Mutating a minibinder against a NifU family protein

The target is a bacterial SUF system NifU family Fe-S cluster assembly protein.

Target sequence: MSESLYRDTLKDHMHHQRFAGRLEPADLKAVVHNPLCGDELELTIVLGGDPSKGAQRPIQEARNQVRACSICVASASLMGESIQGLSLEEANNLGTTFREAMETGELPDSPPEFLPPLMAIRKHKSRIRCAALAWNALEECTQQVTNPKLEG

Starting binder sequence: NFNMFKFEENMLDFTDDELIEATKEKYGEKDAKIFKRWLENGKLSEEVIAVLEKTYEIMKELQ

This is the structural model for those sequences.
């Protein structure tokens, strides 16, 4: 059974957050909170490619500065590993896949590598919002590009 | 200081129901309700932290 391997993967990411920190200057920035527990995450992104391509621009680098619980750290770490070099749109689609898997309890066919370890969090449904925080920040960054007059 | 990081890391080895029932059995209904409330809303207070410390001790005993 791979369940213990996935728990070990999560614990590794809790203690060794990949792509931690803050980019300055950054093309996109989002700060998200869980107001019930005070978790805070800041995502900063530098985009590459053609500036006219909006959400099709690749993520040259993305980093998360996290002041939050270990579940949030692990999810931010897995997201950071998964999104470097993807277009902003592709990265946001991984977030949609994450949310669907958390809602249904089912992995898609050929799941993205970040996702099976995060299924272990699903047995603690109250903690899904912690795992979602980094992906919420990514969605906000994406909206800054696709709907700039709604950034406010 | 309570270490929320370690608490949540160790939660991965249990279900919410296992922890609620173990807290109820050892420390009573009031503490189990406080723990369940924290699971639902995540809001910390001195009262909640005291219960989380008790539940953490239960997790160590069960491991």

All structures and binding outcomes here are computed predictions, not measurements.

The first mutant carries L12M and D16N. In the starting design, our initial reference, L12 on helix 1 lies against target R7, L10, K11 and M14, and D16 on helix 2 hydrogen-bonds to target H124. With these mutations, predicted binding suffers. No reliable bound structure emerges, so the cost could lie in the more flexible methionine, the lost negative charge, or both.

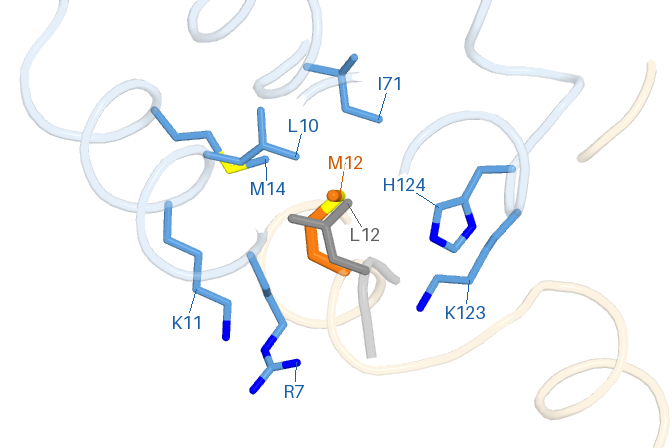
L12M near target R7, L10, K11 and M14, with the old side chain gray, the new one orange and target residues blue. Here and below, any dashes link polar atoms that lie close in one sampled model; some don't hold up in repeat predictions, and the text doesn't count them.

Next come F5R and M11L, both on helix 1. Binder F5 touches target M14 and S70, while M11 rests on target H124 and R127. Against the reference, the pair is expected to lose on binding. The mutant's placement is uncertain, but arginine may be a poor substitute for a ring lying against a methionine.

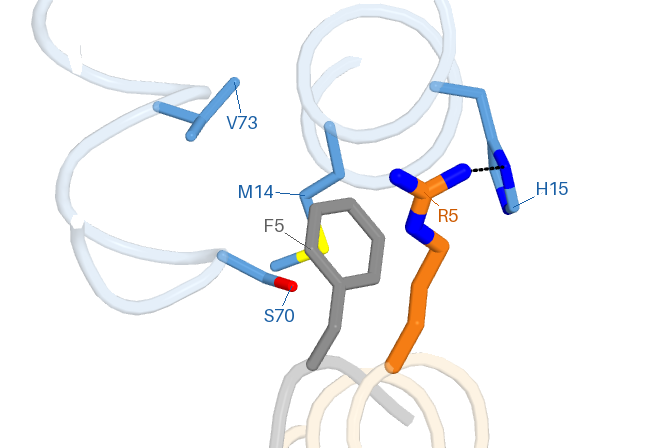
F5R beside target M14, H15 and S70.

D16E, K36I and L39N span helices 2 and 3. D16 contacts target H124, K36 has no lasting partner, and the backbone of L39 hydrogen-bonds to target S126. Compared with the reference, this mutant is predicted to bind better, and all three mutations are carried forward. E16 bonds to the backbone of target K125 and S126 and to the S126 side chain, and makes a main-chain bond with target K123. N39 only grazes the target and I36 makes no steady contact, while binder E8 gains hydrogen bonds to target S70. Glutamate's extra methylene plausibly brings the carboxylate within reach of more donors, though it is not tested alone.

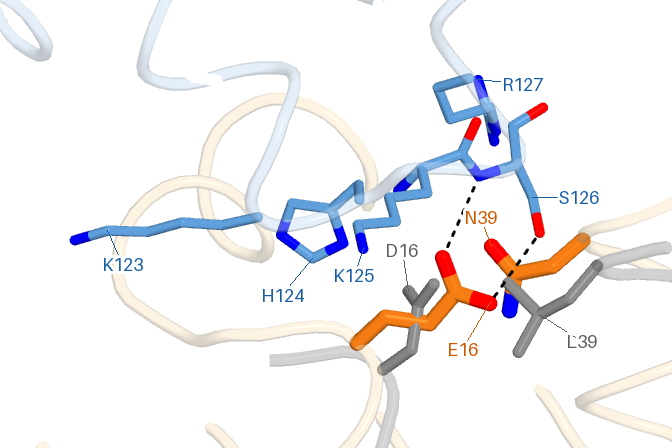
D16E and L39N with target K123 through R127.

M11F, L12P and F14L alter helix 1 and the following loop. The backbones of M11 and F14 both bond to target H124, and L12 covers target L10, K11 and M14. Here predicted binding suffers badly, and the complex cannot be modelled with confidence. Proline is a natural suspect, since it lacks the amide hydrogen a helix needs, but the other two mutations may contribute.

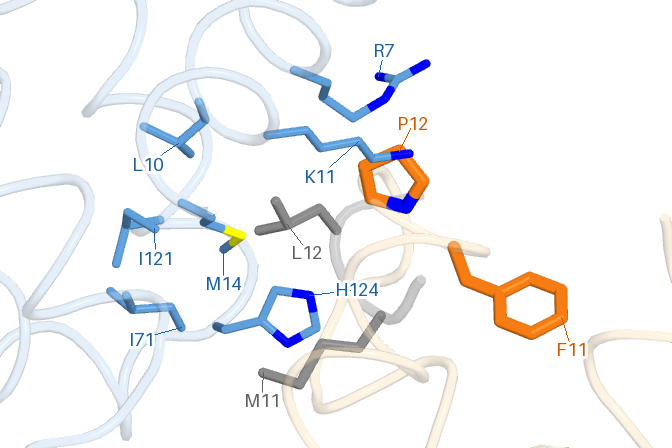
L12P and M11F laid onto the reference pose, near target L10, M14 and H124.

Another mutant pairs L12F with F14L, swapping the leucine on target L10, K11 and M14 with the loop phenylalanine whose backbone meets target H124. It is expected to lose heavily to the reference on binding. There is no trustworthy structure to inspect. This loss needs no proline, so perhaps a ring is too bulky at position 12, or F14L, common to this mutant and the last, unsettles the loop.

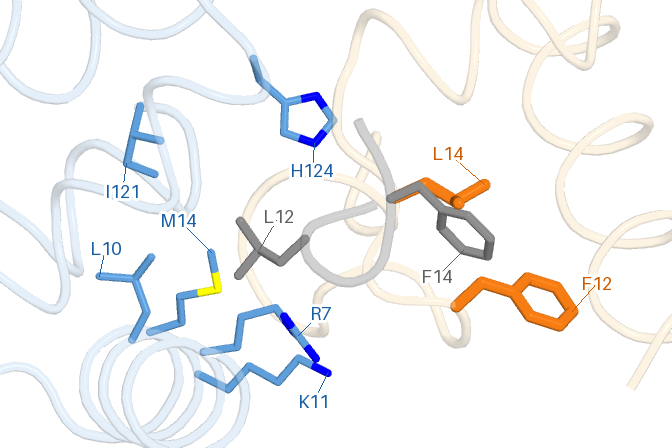
L12F and F14L laid onto the reference pose, near target K11, M14 and H124.

E16D and N39L restore two starting residues, alongside T55V on helix 4. E16 engages target K123 through S126, N39 brushes target S126, R127 and R129, and T55 has no regular target contact. Set beside the reference, the mutant's modelled binding is far worse. L39 regains its backbone bond to target S126. D16 bonds to target H124 and S126 but loses the bonds to the target's main chain, which supports the idea that reach matters here.

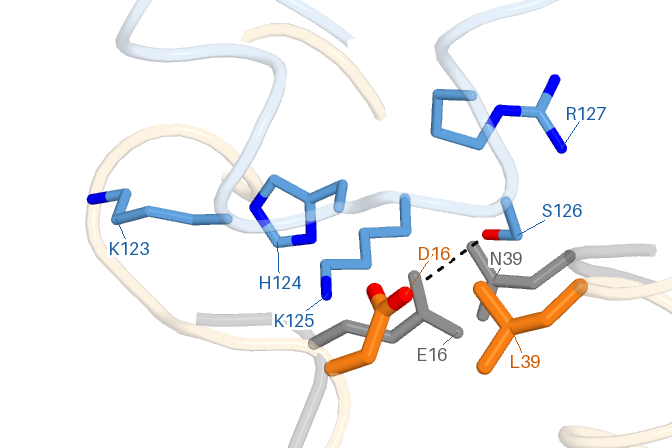
E16D and N39L with target K123 through R127.

L12I and E16Y replace the leucine over target L10, K11 and M14 and the glutamate bonded to target K125 and S126. With this pair, computed binding weakens. I12 no longer reaches target M14, and Y16 leans on target K123 and H124 without the glutamate's hydrogen bonds. Binder M11 also loses its backbone bond to target H124. Aromatic packing seems a poor exchange for that polar network, and isoleucine's earlier branch may fit less well.

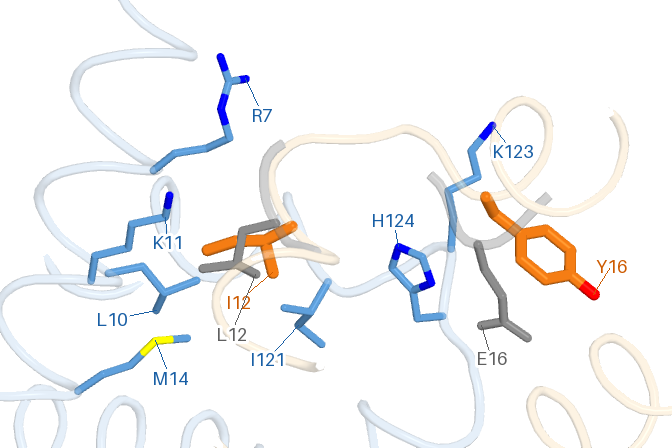
L12I and E16Y near target L10, K11, M14, K123 and H124.

F5L and Q40 replacing E40 (E40Q) involve helices 1 and 3. F5 lies against target M14, H15 and S70, whereas E40 only skims target L36, S126 and R129. Against the reference, the pair is predicted to win on binding, and both mutations are kept. L5 retains target M14 and H15, and the backbone of Q40 bonds to target R129. The ring at position 5 appears dispensable, and the neutral amide may help helix 3 settle, but the two effects cannot be separated.

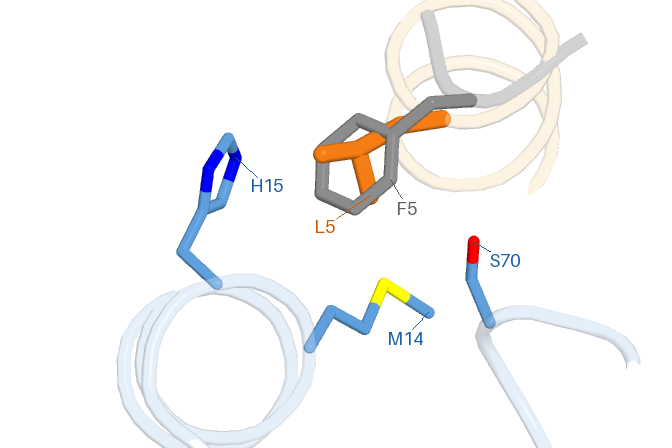
F5L beside target M14, H15 and S70.

M11Q and T15S change the methionine resting on target H124 and R127 and the loop threonine touching target K123. This mutant's predicted binding is far worse than the reference's. No dependable pose is found. Glutamine is about as long as methionine but much more polar, so lost nonpolar packing is one reasonable guess.

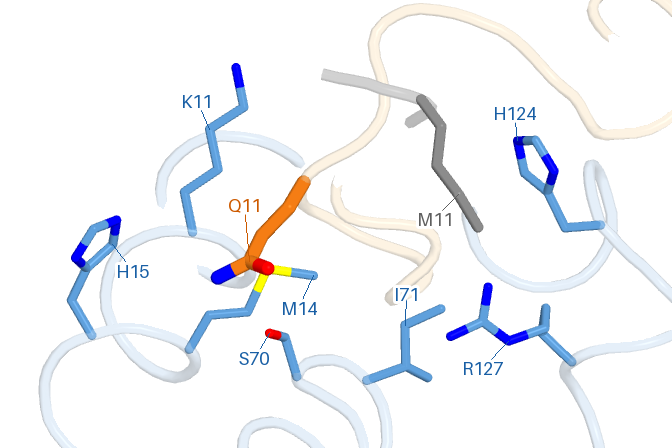
M11Q laid onto the reference pose, near target I71, H124 and R127.

E8N, E16D and Q40R come next. On helix 1, E8 hydrogen-bonds to target S70 and forms a salt bridge with target R127; E16 holds target K125 and S126, and Q40 bonds to target R129. Modelled binding falls sharply, leaving the binder's position unclear. Removing an acid, shortening another and adding an arginine probably suits this basic surface poorly.

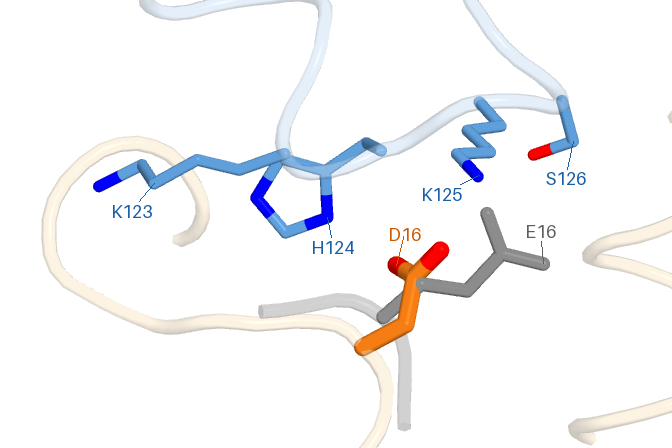
E16D with target K123 through S126.

T15L, W38Q and N41L affect the first loop and helix 3. T15 touches target K123, W38 lightly meets target R127 and R129, and N41 sits against target L36. The trio is expected to lose to the reference on binding by a wide margin. The few contacts at stake hardly explain this, and no reliable complex emerges. The tryptophan may support the binder's own fold.

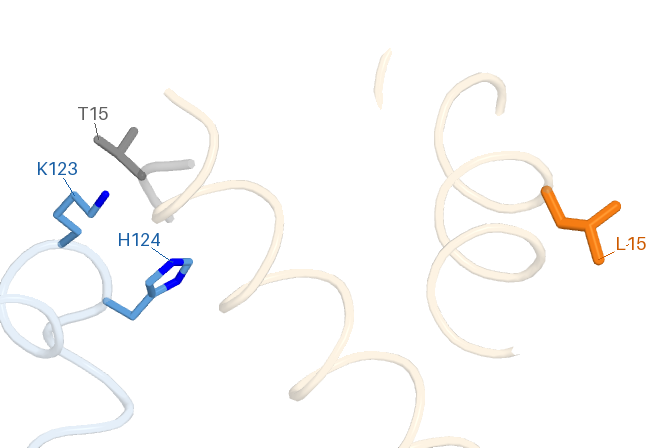
T15L laid onto the reference pose, beside target K123 and H124.

T15S, E16D and N41T change residues that meet target K123, K123 through S126, and L36, respectively. In the comparison with the reference, predicted binding comes out worse. S15 and T41 make only glancing contacts, and binder N39 loses a backbone bond to target R129. D16 keeps target K123 and H124 but misses K125 and S126, again suggesting that aspartate is too short.

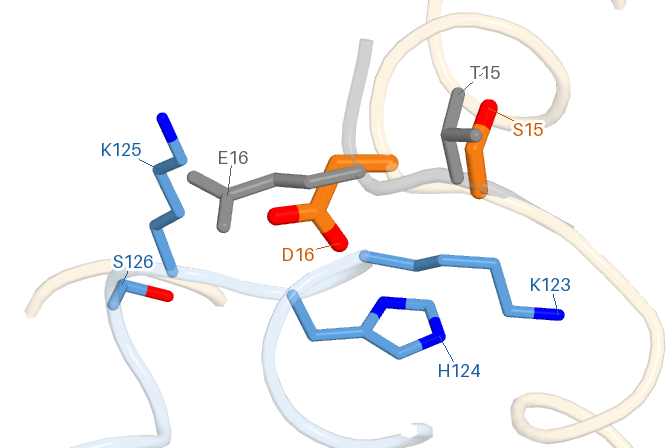
E16D and T15S with target K123 through S126.

D13E and T15Y replace the helix 1 aspartate paired with target R7 and the threonine on target K123. With these larger side chains, computed binding suffers. E13 forms salt bridges with both target R7 and K11, and Y15 still touches target K123, but binder L5 leaves target M14 and binder N41 leaves target L36. The local gain may come at the price of a poorer fit elsewhere.

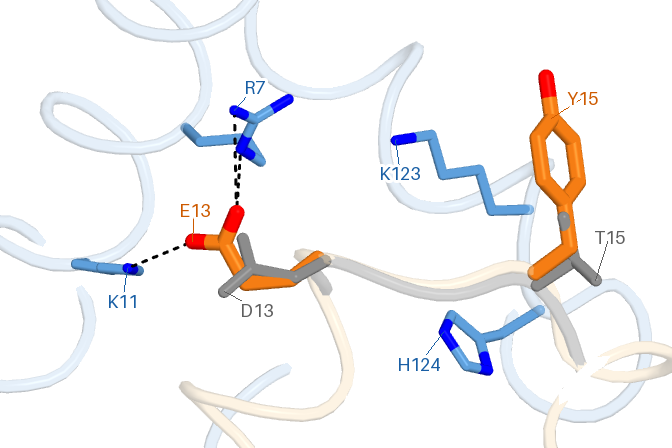
D13E and T15Y near target R7, K11, K123 and H124.

D13S and E16D alter the acid that pairs with target R7 and the one that reaches target K125 and S126. Against the reference, they are predicted to lose on binding. S13 scarcely meets the target, and D16 again falls short of target K125 and S126. Giving up a salt bridge and those hydrogen bonds probably outweighs the packing gained elsewhere.

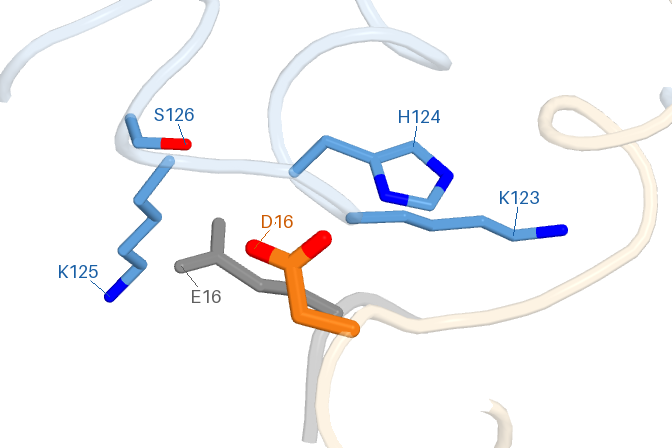
E16D beside target K123, H124, K125 and S126.

T15S and G42E both fall in loops. T15 rests on target K123, and G42 is only marginally in touch with target C37 and R129. Relative to the reference, modelled binding is better, so this mutant takes its place. S15 keeps the contact with target K123, while E42 lies against target C69 and R127 and forms a salt bridge with target R129, despite the nearby negative charge of target D39. These new contacts are the likeliest source of the gain, though G42E is not isolated. Serine seems tolerable at position 15, which points toward the accompanying mutations in the earlier T15S mutants.

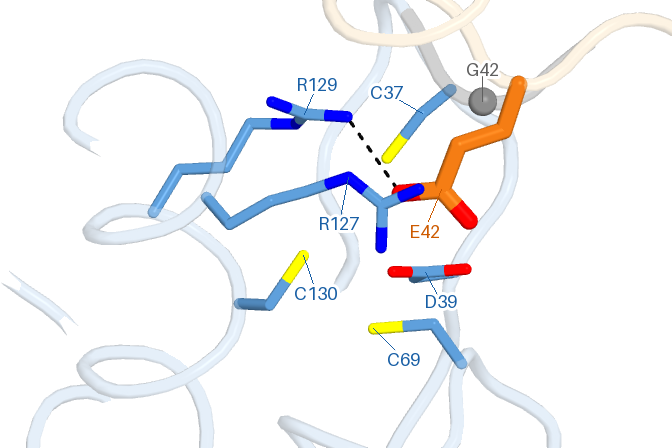
G42E among target C37, D39, C69, R127 and R129.

L5P, L12H and D13L all lie on helix 1. L5 touches target H15, L12 covers target R7, L10, K11 and M14, and D13 pairs with target R7 and K11. Predicted binding drops steeply, with no credible bound arrangement. Each mutation has a plausible cost: proline can distort the helix, histidine brings polarity to a packing site, and leucine cannot form salt bridges.

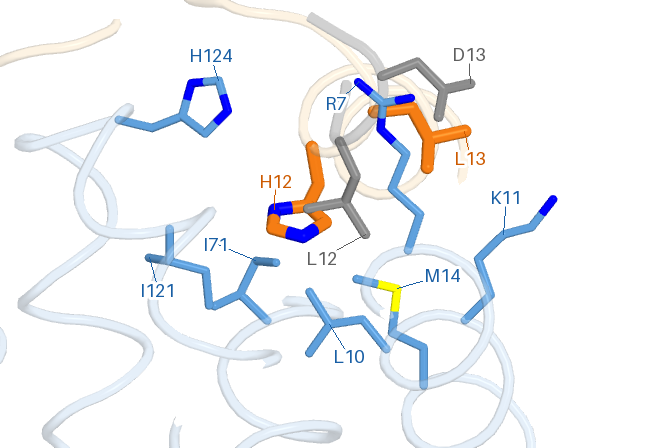
L12H and D13L near target R7, L10, K11 and M14.

E8K and L12E change the glutamate bound to target S70 and R127 and the leucine over target R7, L10, K11 and M14. The pair is expected to trail the reference badly on binding. The pose is too uncertain to read, but lysine would presumably repel target R127, and a carboxylate is costly to bury against leucine and methionine, even with basic residues nearby.

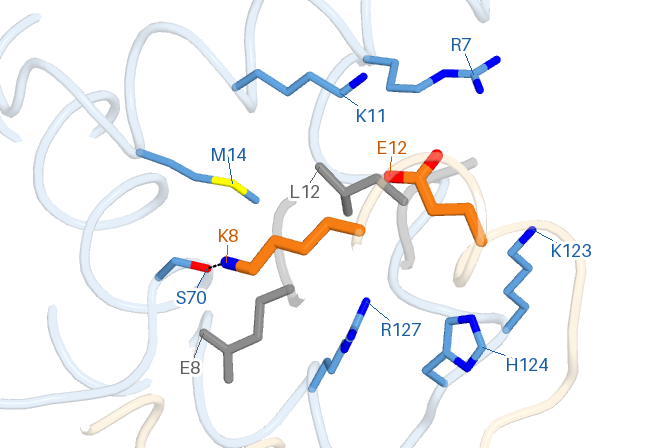
L12E and E8K near target K11, M14, S70 and R127.

N39D and E42P involve helix 3 and the following loop. N39 now touches target S126 and hydrogen-bonds to target R127 and R129, while E42 bridges to target R129. Weighed against the reference, the mutant's predicted binding is far worse. The binder's new D39 forms salt bridges with both arginines but lacks the asparagine's backbone hydrogen bonds, and P42 touches only target C37. The added ion pairs apparently cannot replace what is lost, and proline may also constrain the loop.

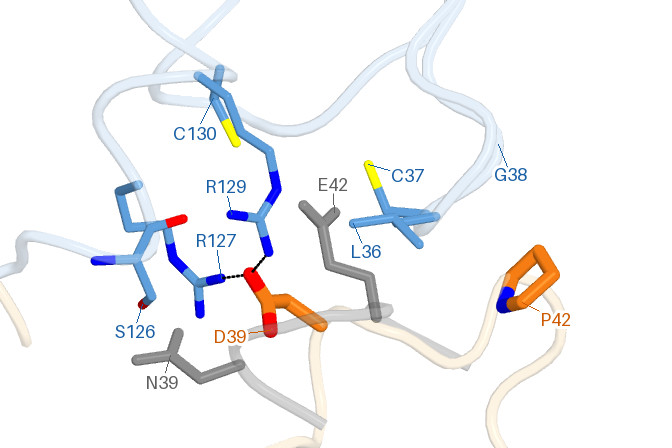
N39D and E42P near target C37, S126, R127 and R129.

The best design is therefore the T15S and G42E mutant, which also inherits F5L, D16E, K36I, L39N and E40Q. It is predicted to bind far better than the starting design, and its interface is modelled with confidence.

Final binder sequence: NFNMLKFEENMLDFSEDELIEATKEKYGEKDAKIFIRWNQNEKLSEEVIAVLEKTYEIMKELQ

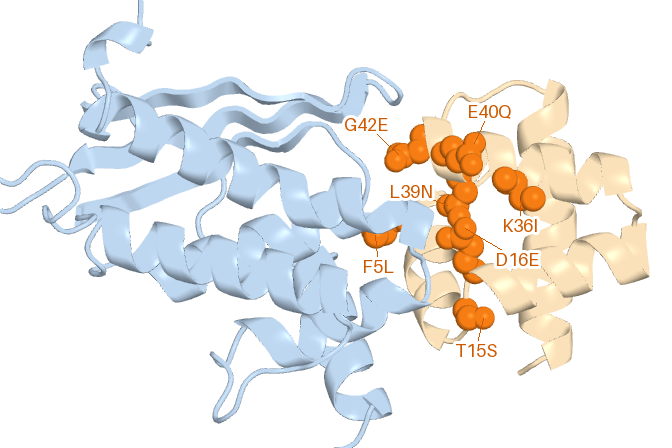
The final complex, with the target pale blue, the binder pale orange and side chains that differ from the start as orange spheres.

The predictions favor a binder that meets this basic surface with well-placed acids around a small nonpolar patch. Glutamate at binder position 16 reaches the backbone of target K125 and S126, which neither aspartate nor tyrosine does in any interpretable model. Binder E8 engages target S70 and R127, D13 pairs with target R7 and K11, and E42 bridges to target R129. For packing, the preferred residues are leucine at position 12, against target L10 and M14, and methionine at 11, against target H124, while leucine suffices at 5. Small polar residues suit position 15, and neutral amides suit 39 and 40, whose backbones bond to the target's arginines. Binder F14 and W38 seem worth keeping too.

The predictions disfavor prolines in helix 1 or at position 42, positive charges at 5, 8 or 40, polar replacements at 11 or 12, bulky residues at 15, and loss of the acid at 13. Since every mutant combines mutations, these preferences remain inferences. Extra salt bridges do not by themselves ensure better predicted binding, and the models favor adding them where the existing packing and backbone hydrogen bonds largely survive.